User: What is the target, and where is the site?

Reply: It is an ArsR-type helix-turn-helix domain protein from Bacillus. The site is mostly helical, with adjoining loops, and is rich in lysine and arginine. Every structure and outcome here is predicted by computation, with no binding measurements behind it.

User: The target sequence is: MKNAFYTNPKELERVAEVVRALAHPVRLQIVRQIIKNNSLNVSELQRYLAIPQPTVSQYLGKLKLHKVVACERKGLEVFYRVDDEKVKQTLKILIG

The starting antibody Fv is: VH: QVQLVQSGAEVKKPGASVKVSCKGSGYTFTKHLMHWVRQAPGQRLEWIGEIQPRFGDTKYNQKFKGRVTLTVDISASTAYMELSSLRSEDTAVYYCARLNIGEEALDIWGQGTLVTVSS VL: DVVMTQSPLSLPVTPGEPASISCRSSQSLLTGGVYNDLNWYLQKPGQSPQLLIYGVSNRFSGVPDRFSGSGSGTDFTLKISRVEAEDVGVYYCMQDLPLPWTFGQGTKVEIK

Here is the predicted structure of the unmutated complex.
Amino acid sequence: MKNAFYTNPKELERVAEVVRALAHPVRLQIVRQIIKNNSLNVSELQRYLAIPQPTVSQYLGKLKLHKVVACERKGLEVFYRVDDEKVKQTLKILIG
Amino acid sequence: QVQLVQSGAEVKKPGASVKVSCKGSGYTFTKHLMHWVRQAPGQRLEWIGEIQPRFGDTKYNQKFKGRVTLTVDISASTAYMELSSLRSEDTAVYYCARLNIGEEALDIWGQGTLVTVSS
Amino acid sequence: DVVMTQSPLSLPVTPGEPASISCRSSQSLLTGGVYNDLNWYLQKPGQSPQLLIYGVSNRFSGVPDRFSGSGSGTDFTLKISRVEAEDVGVYYCMQDLPLPWTFGQGTKVEIK
Repeated sequence: MKNAFYTNPKELERVAEVVRALAHPVRLQIVRQIIKNNSLNVSELQRYLAIPQPTVSQYLGKLKLHKVVACERKGLEVFYRVDDEKVKQTLKILIG
Repeated sequence: QVQLVQSGAEVKKPGASVKVSCKGSGYTFTKHLMHWVRQAPGQRLEWIGEIQPRFGDTKYNQKFKGRVTLTVDISASTAYMELSSLRSEDTAVYYCARLNIGEEALDIWGQGTLVTVSS
Repeated sequence: DVVMTQSPLSLPVTPGEPASISCRSSQSLLTGGVYNDLNWYLQKPGQSPQLLIYGVSNRFSGVPDRFSGSGSGTDFTLKISRVEAEDVGVYYCMQDLPLPWTFGQGTKVEIK
């Protein structure tokens, strides 16, 4: 793996945006909870974090914008998951 | 210091109900899910259910379907577990336990409440 | 329900010697490819359970370094490097992935 020194500048910008999206204690906990539970909806995250649904939705919006989380609508519910393996490993390494 | 203090031992007849209280102190009661777990004599621990005190929503082990009700009184920082239609198999020590979201584990447990069901 | 199976169920030990407890789950506890939702509790005689290890290997605050956890997927181990008299009691593994949360049968550790 010798290509770390030749990282595309556009890839560096993308990664920087992911890191900025994660640089918040509540957003970190949201991402961790989703990974630990494979997927969660807003109501489940509200329960775990004990914060109102609009606040949870705001944080999820920021995470989705930067592709830290992906979502799938199942009827009237939206479920969030983390598909990026590097994000999963980063959370595990940094937080446990 | 963080602690959970439960109500005292109860003796009940089959068919009755029991309501066990669990008072939390030393932490923000509404920030943590409260879980209930029981242990019959000589048996493994058994999960009963959970309640989010801030919003009052619950999840139950289907084994107790329809017989268990979890509630809270936020102003008293107290959680309650009510178990109805008691049977001798319900004789157990009942514990409340707080979920610590950072560790995602039951970090603080009440002292336990012995409920004895006998005729 | 996920079945948690511990072995041994009874573990007499000599003080100062190591102890090892196995826990096996009926399905993988690996979530998101990186987490295993497996915790260890100790119930000392006459006491309520206390958290020892969370997330397989993380010691809870105040738990001595002689306790360590390891494993992944379906196979997990709790080790006590040198058993002390205060370590007697029943050790339970617990999974907290799908509801209902389930515990192992317990391993009674006692001084022989």

HC and LC mark its heavy and light chains, each numbered sequentially. Each round edits the template, meaning the best design so far.

True or false: HC R54S, in CDR-H2, makes the antibody a weaker binder. The starting design has no reliable pose, so the arginine's contacts are unknown.

Reply: True, it is predicted to be weaker, and HC R54 stays. The variant cannot be placed reliably either, so no contacts explain the result. Arginine's reach or positive charge may matter.

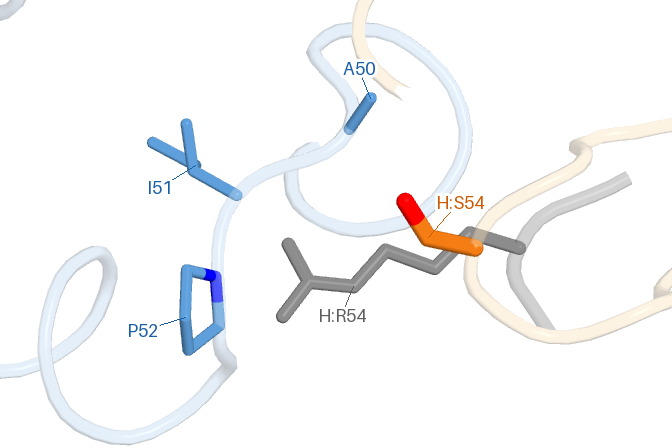
HC R54S is shown near target A50, I51 and P52, with the old side chain gray, the new one orange and target residues blue. Only one of the repeated predictions is pictured each time, with dashes for its possible hydrogen bonds; the text follows the consensus of the predictions, so the two can differ.

User: HC E103, in CDR-H3, likewise has no known partners. Does HC E103Y leave binding intact?

Reply: Yes, and predicted binding improves, so this becomes the template. The complex now has a defined pose, but the tyrosine makes no consistent contact with the target. Its benefit may be indirect, perhaps through loop shape.

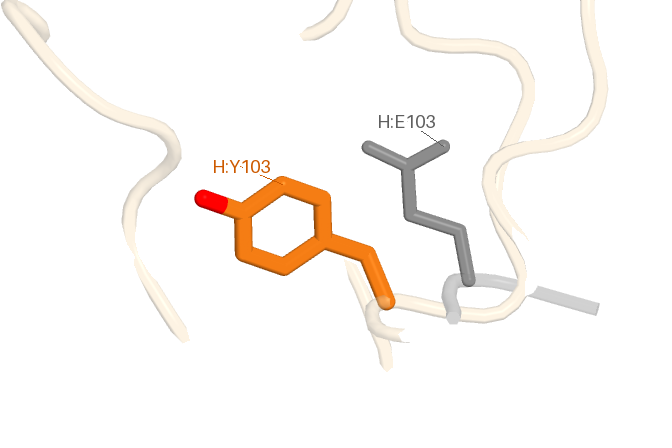
HC E103Y is shown, with no target residue close enough to draw.

User: HC F55, in CDR-H2, rests against target Q46, R47 and A50. Where does HC F55Q stand relative to the template?

Reply: Far behind it in predicted binding, and the pose becomes uncertain. Flexible, polar glutamine probably cannot replace the broad nonpolar face of the ring.

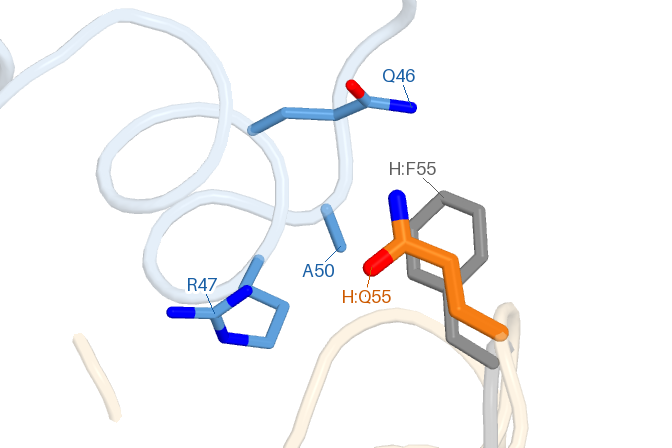
HC F55Q is shown beside target Q46, R47 and A50.

User: LC Y35, in CDR-L1, lies against target R32, I35, K36 and G96. Does LC Y35D bind more tightly than the template?

Reply: No, it is predicted to bind far less tightly, with no dependable pose. An acid might seem suited to these basic neighbours, but aspartate likely leaves their hydrocarbon stems and target I35 without a ring to cover them.

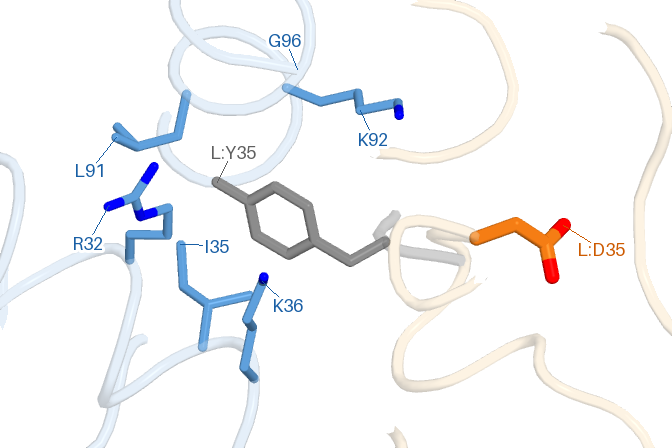
LC Y35D is laid onto the earlier design's pose, among target R32, I35, K36, L91, K92 and G96.

User: LC V34, in the same loop, touches target K88 and K92. With LC V34L, would the antibody hold on more firmly?

Reply: No, much less firmly in the prediction, and its placement becomes unclear. Leucine is also hydrophobic, but it is longer and branches farther from the backbone, so shape may be what counts.

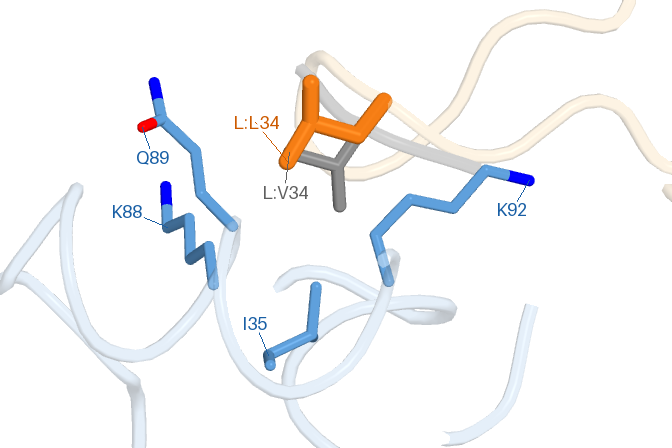
LC V34L is shown near target I35, K88, Q89 and K92.

User: LC D37, also in CDR-L1, forms a salt bridge with target K36. Does LC D37N improve or worsen binding?

Reply: It improves predicted binding and joins the template. The neutral asparagine only grazes target K36. Elsewhere, HC E50 gains a salt bridge to target R47, and HC Q52 and R54 gain packing, while HC F55 loses touch with target R47 and CDR-H3 loses contacts with target Y48. This wider rearrangement may outweigh the lost bridge.

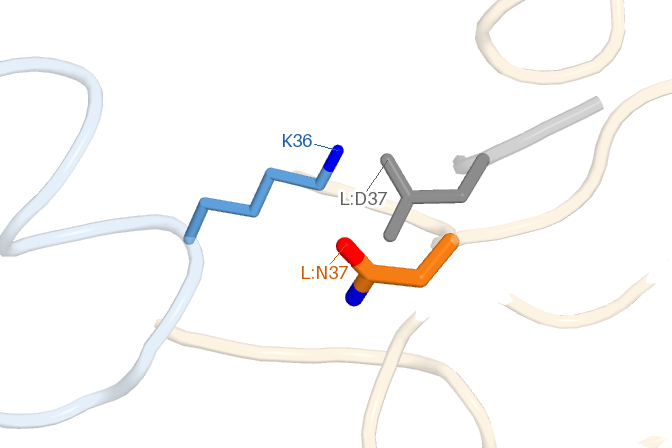
LC D37N is shown beside target K36.

User: HC L99, in CDR-H3, has no consistent contact with the target. True or false: HC L99Y weakens binding.

Reply: False, predicted binding strengthens, and the edit is kept. The tyrosine meets target Y48, as HC I101 now does again, although hydrogen bonds to target Q29 and Q33 disappear elsewhere. The longer aromatic side chain probably fills space that leucine cannot reach.

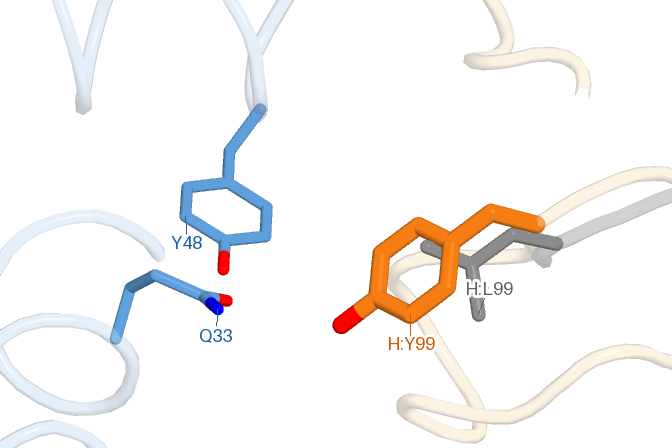
HC L99Y is shown with target Q33 and Y48.

User: HC Q52, in CDR-H2, hydrogen-bonds to the backbone of target R47 and sits against that residue and target A50. Does HC Q52I leave binding intact?

Reply: No, it severely impairs predicted binding, and no reliable pose remains. Isoleucine's side chain cannot make that hydrogen bond, which may be an anchor for the loop.

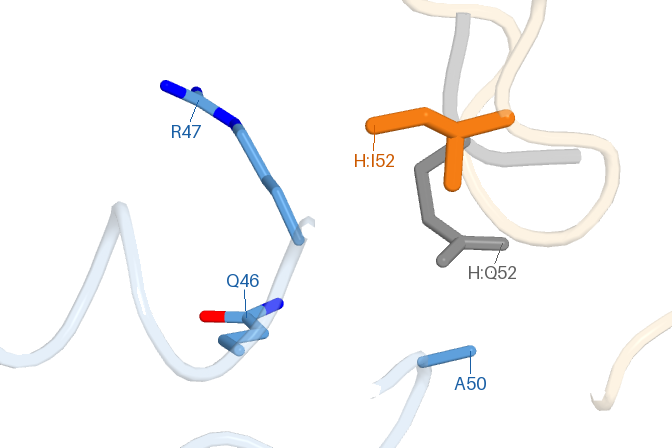
HC Q52I is shown near target Q46, R47 and A50.

User: LC V34 still touches target K88 and K92. Where does LC V34W stand against the template?

Reply: Behind it in the prediction. Tryptophan hydrogen-bonds to the backbone of target K88 and contacts target L91, K92 and G96, but LC Y35 and N37 lose some packing. The bulky ring may gain its contacts at its neighbours' expense.

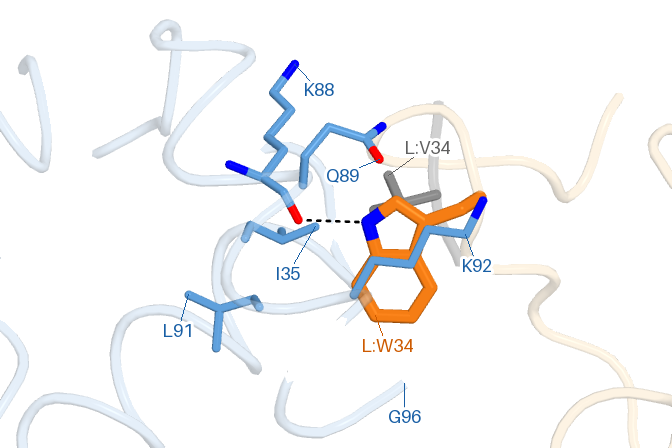
LC V34W is shown among target I35, K88, Q89, L91, K92 and G96.

User: HC E104, in CDR-H3, lies against target R32 and K36 and forms a salt bridge with the arginine. Does HC E104P bind more tightly than the template?

Reply: Yes, more tightly as modelled, and it is carried forward. Proline keeps only the contact with target K36. HC Y99 gains a hydrogen bond to target Q33, and LC N37 gains one to the backbone of target K36, while LC D96 loses its salt bridge to that lysine. Proline may stiffen the loop in a shape that suits the new bonds.

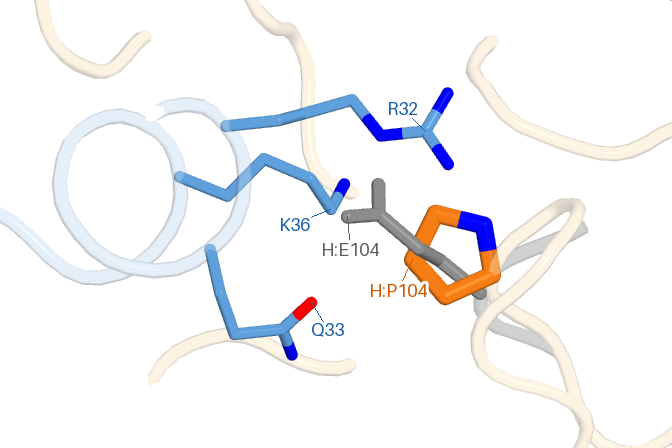
HC E104P is shown with target R32, Q33 and K36.

User: HC R54 now hydrogen-bonds to the backbone of target A50 and touches target P52. With HC R54K, would the antibody hold on more firmly?

Reply: No, about as firmly in the prediction, so the template stands. Lysine keeps the hydrogen bond and leans on target A50 instead. Together with the serine result, this suggests that either long, positive side chain serves.

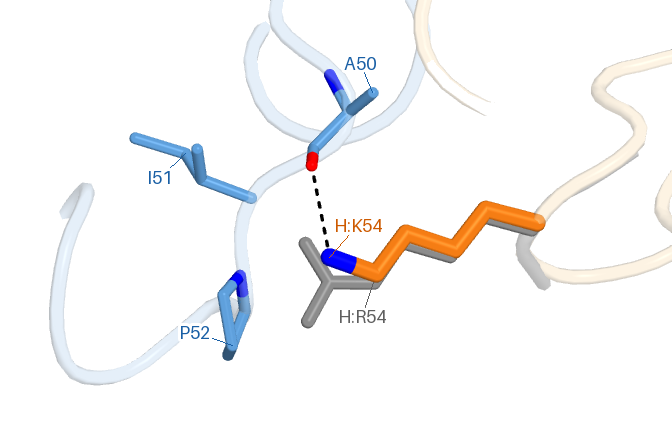
HC R54K is shown near target A50, I51 and P52.

User: HC K59, in CDR-H2, sits against target R47 despite their like charges. Does HC K59R improve or worsen binding?

Reply: Neither; the prediction looks neutral, and lysine stays. Arginine adds a salt bridge to target E44 but remains against target R47, where continued repulsion may limit any gain.

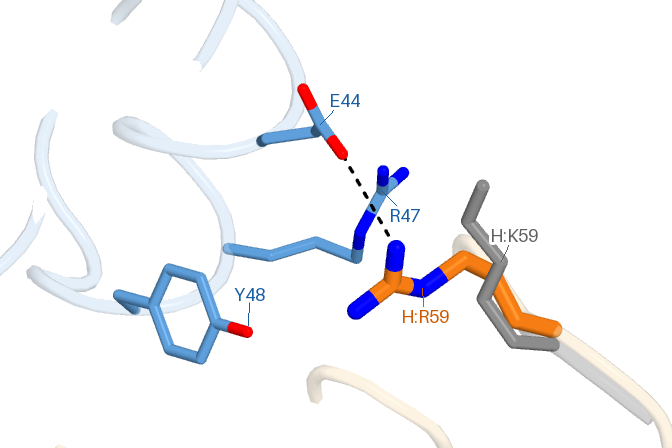
HC K59R is shown with target E44, R47 and Y48.

User: HC L33, in CDR-H1, nestles against target R47 and Y48. True or false: HC L33W weakens binding.

Reply: True, predicted binding is far weaker. Tryptophan still touches target R47 and hydrogen-bonds to its backbone, but it loses target Y48. HC E50 and Q52 also lose their bonds to target R47, so the large ring probably disrupts the cluster around that arginine.

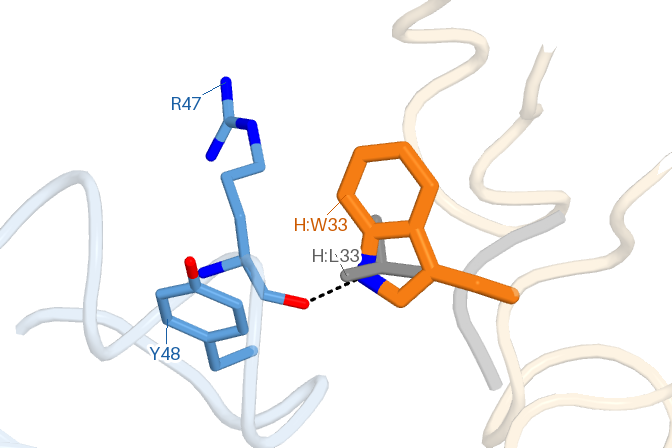
HC L33W is shown beside target R47 and Y48.

User: LC V34 now contacts target K88, Q89 and K92. Does LC V34M leave binding intact?

Reply: No, it impairs predicted binding. Methionine keeps those partners and adds target I35. LC D96 regains its salt bridge to target K36, but LC N37 loses its bond to that residue's backbone. Since leucine and tryptophan also fall short, compact, beta-branched valine seems to fit the loop best, though the contacts do not explain why leucine fares worst.

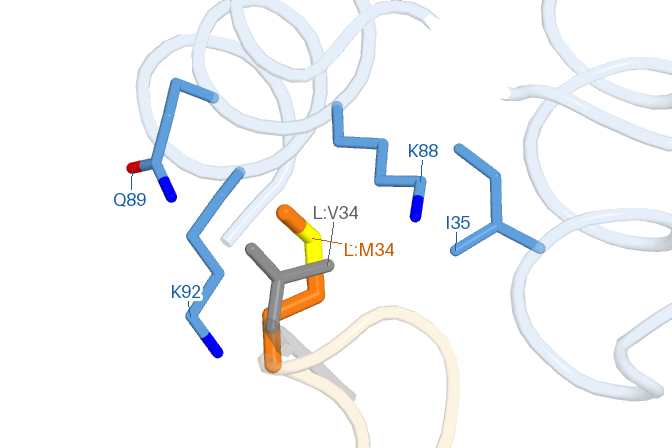
LC V34M is shown near target I35, K88, Q89 and K92.

User: LC T31, in CDR-L1, hydrogen-bonds to the backbone of target I35 and K36, and touches target K36 and N38. Where does LC T31V stand relative to the template?

Reply: Behind it in predicted binding. Valine has nearly the same shape and preserves the packing, but the hydrogen bonds vanish. That points to threonine's hydroxyl as the useful feature.

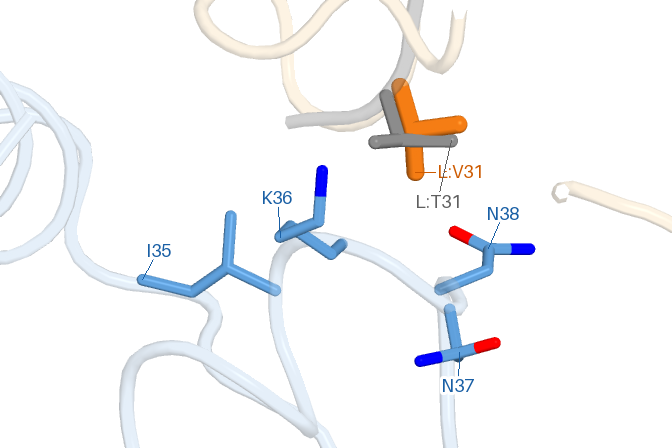
LC T31V is shown with target I35, K36, N37 and N38.

User: HC K31, in CDR-H1, only brushes target A50. Does HC K31D bind more tightly than the template?

Reply: No, about as tightly in the prediction, so it is not adopted. Aspartate makes the same glancing contact, and HC R54 slips off target P52. The position is probably too peripheral for a charge reversal to matter.

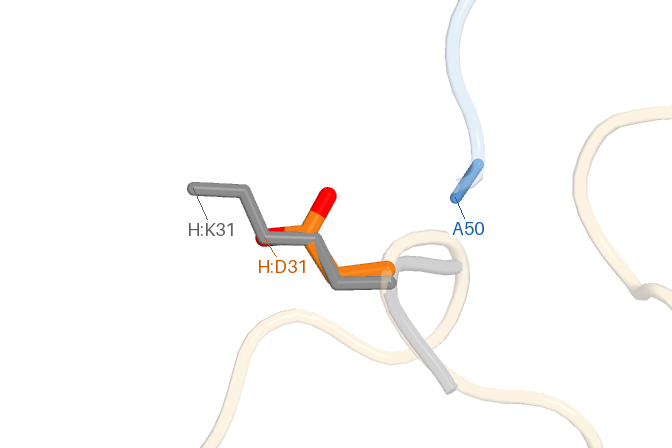
HC K31D is shown near target A50.

User: HC F55 now covers target Q46, A50, I51 and P52. With HC F55E, would the antibody hold on more firmly?

Reply: No, it is expected to hold far less firmly. Glutamate makes a hydrogen bond to target Q46 but gives up the ring's packing. As with glutamine, a polar side chain appears poorly matched to this largely nonpolar patch.

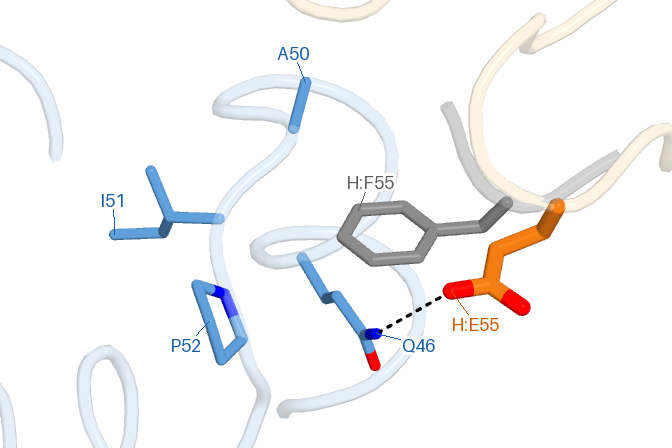
HC F55E is shown beside target Q46, A50, I51 and P52.

User: Which design is best overall?

Reply: The one carrying HC L99Y/E103Y/E104P and LC D37N. It is predicted to bind far better than the start, with a confidently modelled interface.

Its sequence is: VH: QVQLVQSGAEVKKPGASVKVSCKGSGYTFTKHLMHWVRQAPGQRLEWIGEIQPRFGDTKYNQKFKGRVTLTVDISASTAYMELSSLRSEDTAVYYCARYNIGYPALDIWGQGTLVTVSS VL: DVVMTQSPLSLPVTPGEPASISCRSSQSLLTGGVYNNLNWYLQKPGQSPQLLIYGVSNRFSGVPDRFSGSGSGTDFTLKISRVEAEDVGVYYCMQDLPLPWTFGQGTKVEIK

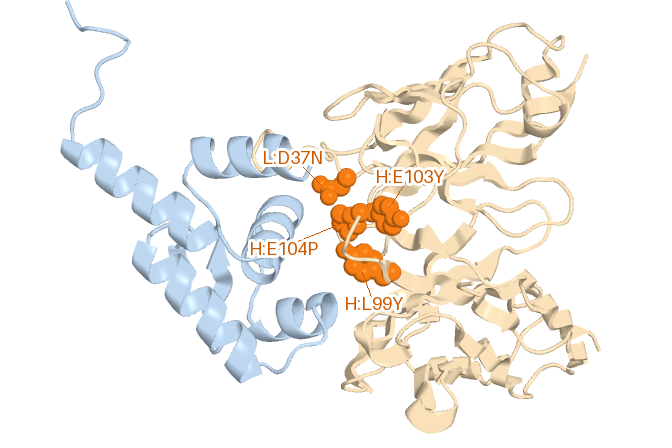
The whole final complex is shown with the target pale blue, the binder pale orange and side chains that differ from the start as orange spheres.

User: What does this target want from a binder?

Reply: The predictions favor aromatic packing: HC F55 over target A50 to P52, HC Y99 against target Y48, and LC Y35 across target R32, I35 and K36. They also favor polar side chains that reach the target's backbone, namely HC Q52, LC T31 and LC N37, along with arginine or lysine at HC position 54.

Target R47 is held by acidic HC E50 and D57, with moderately sized HC L33 alongside. In CDR-H3, HC I101 adds nonpolar packing, and its backbone and that of HC G102 bond to target R32. HC Y103 and P104 are favored too, possibly for loop shape.

The predictions disfavor polar replacements for HC F55 or LC Y35, larger side chains at HC L33 or LC V34, and nonpolar replacements for HC Q52 or LC T31. Salt bridges alone are a poor guide: despite the basic site, the predictions prefer neutral asparagine and proline to the acids beside target R32 and K36.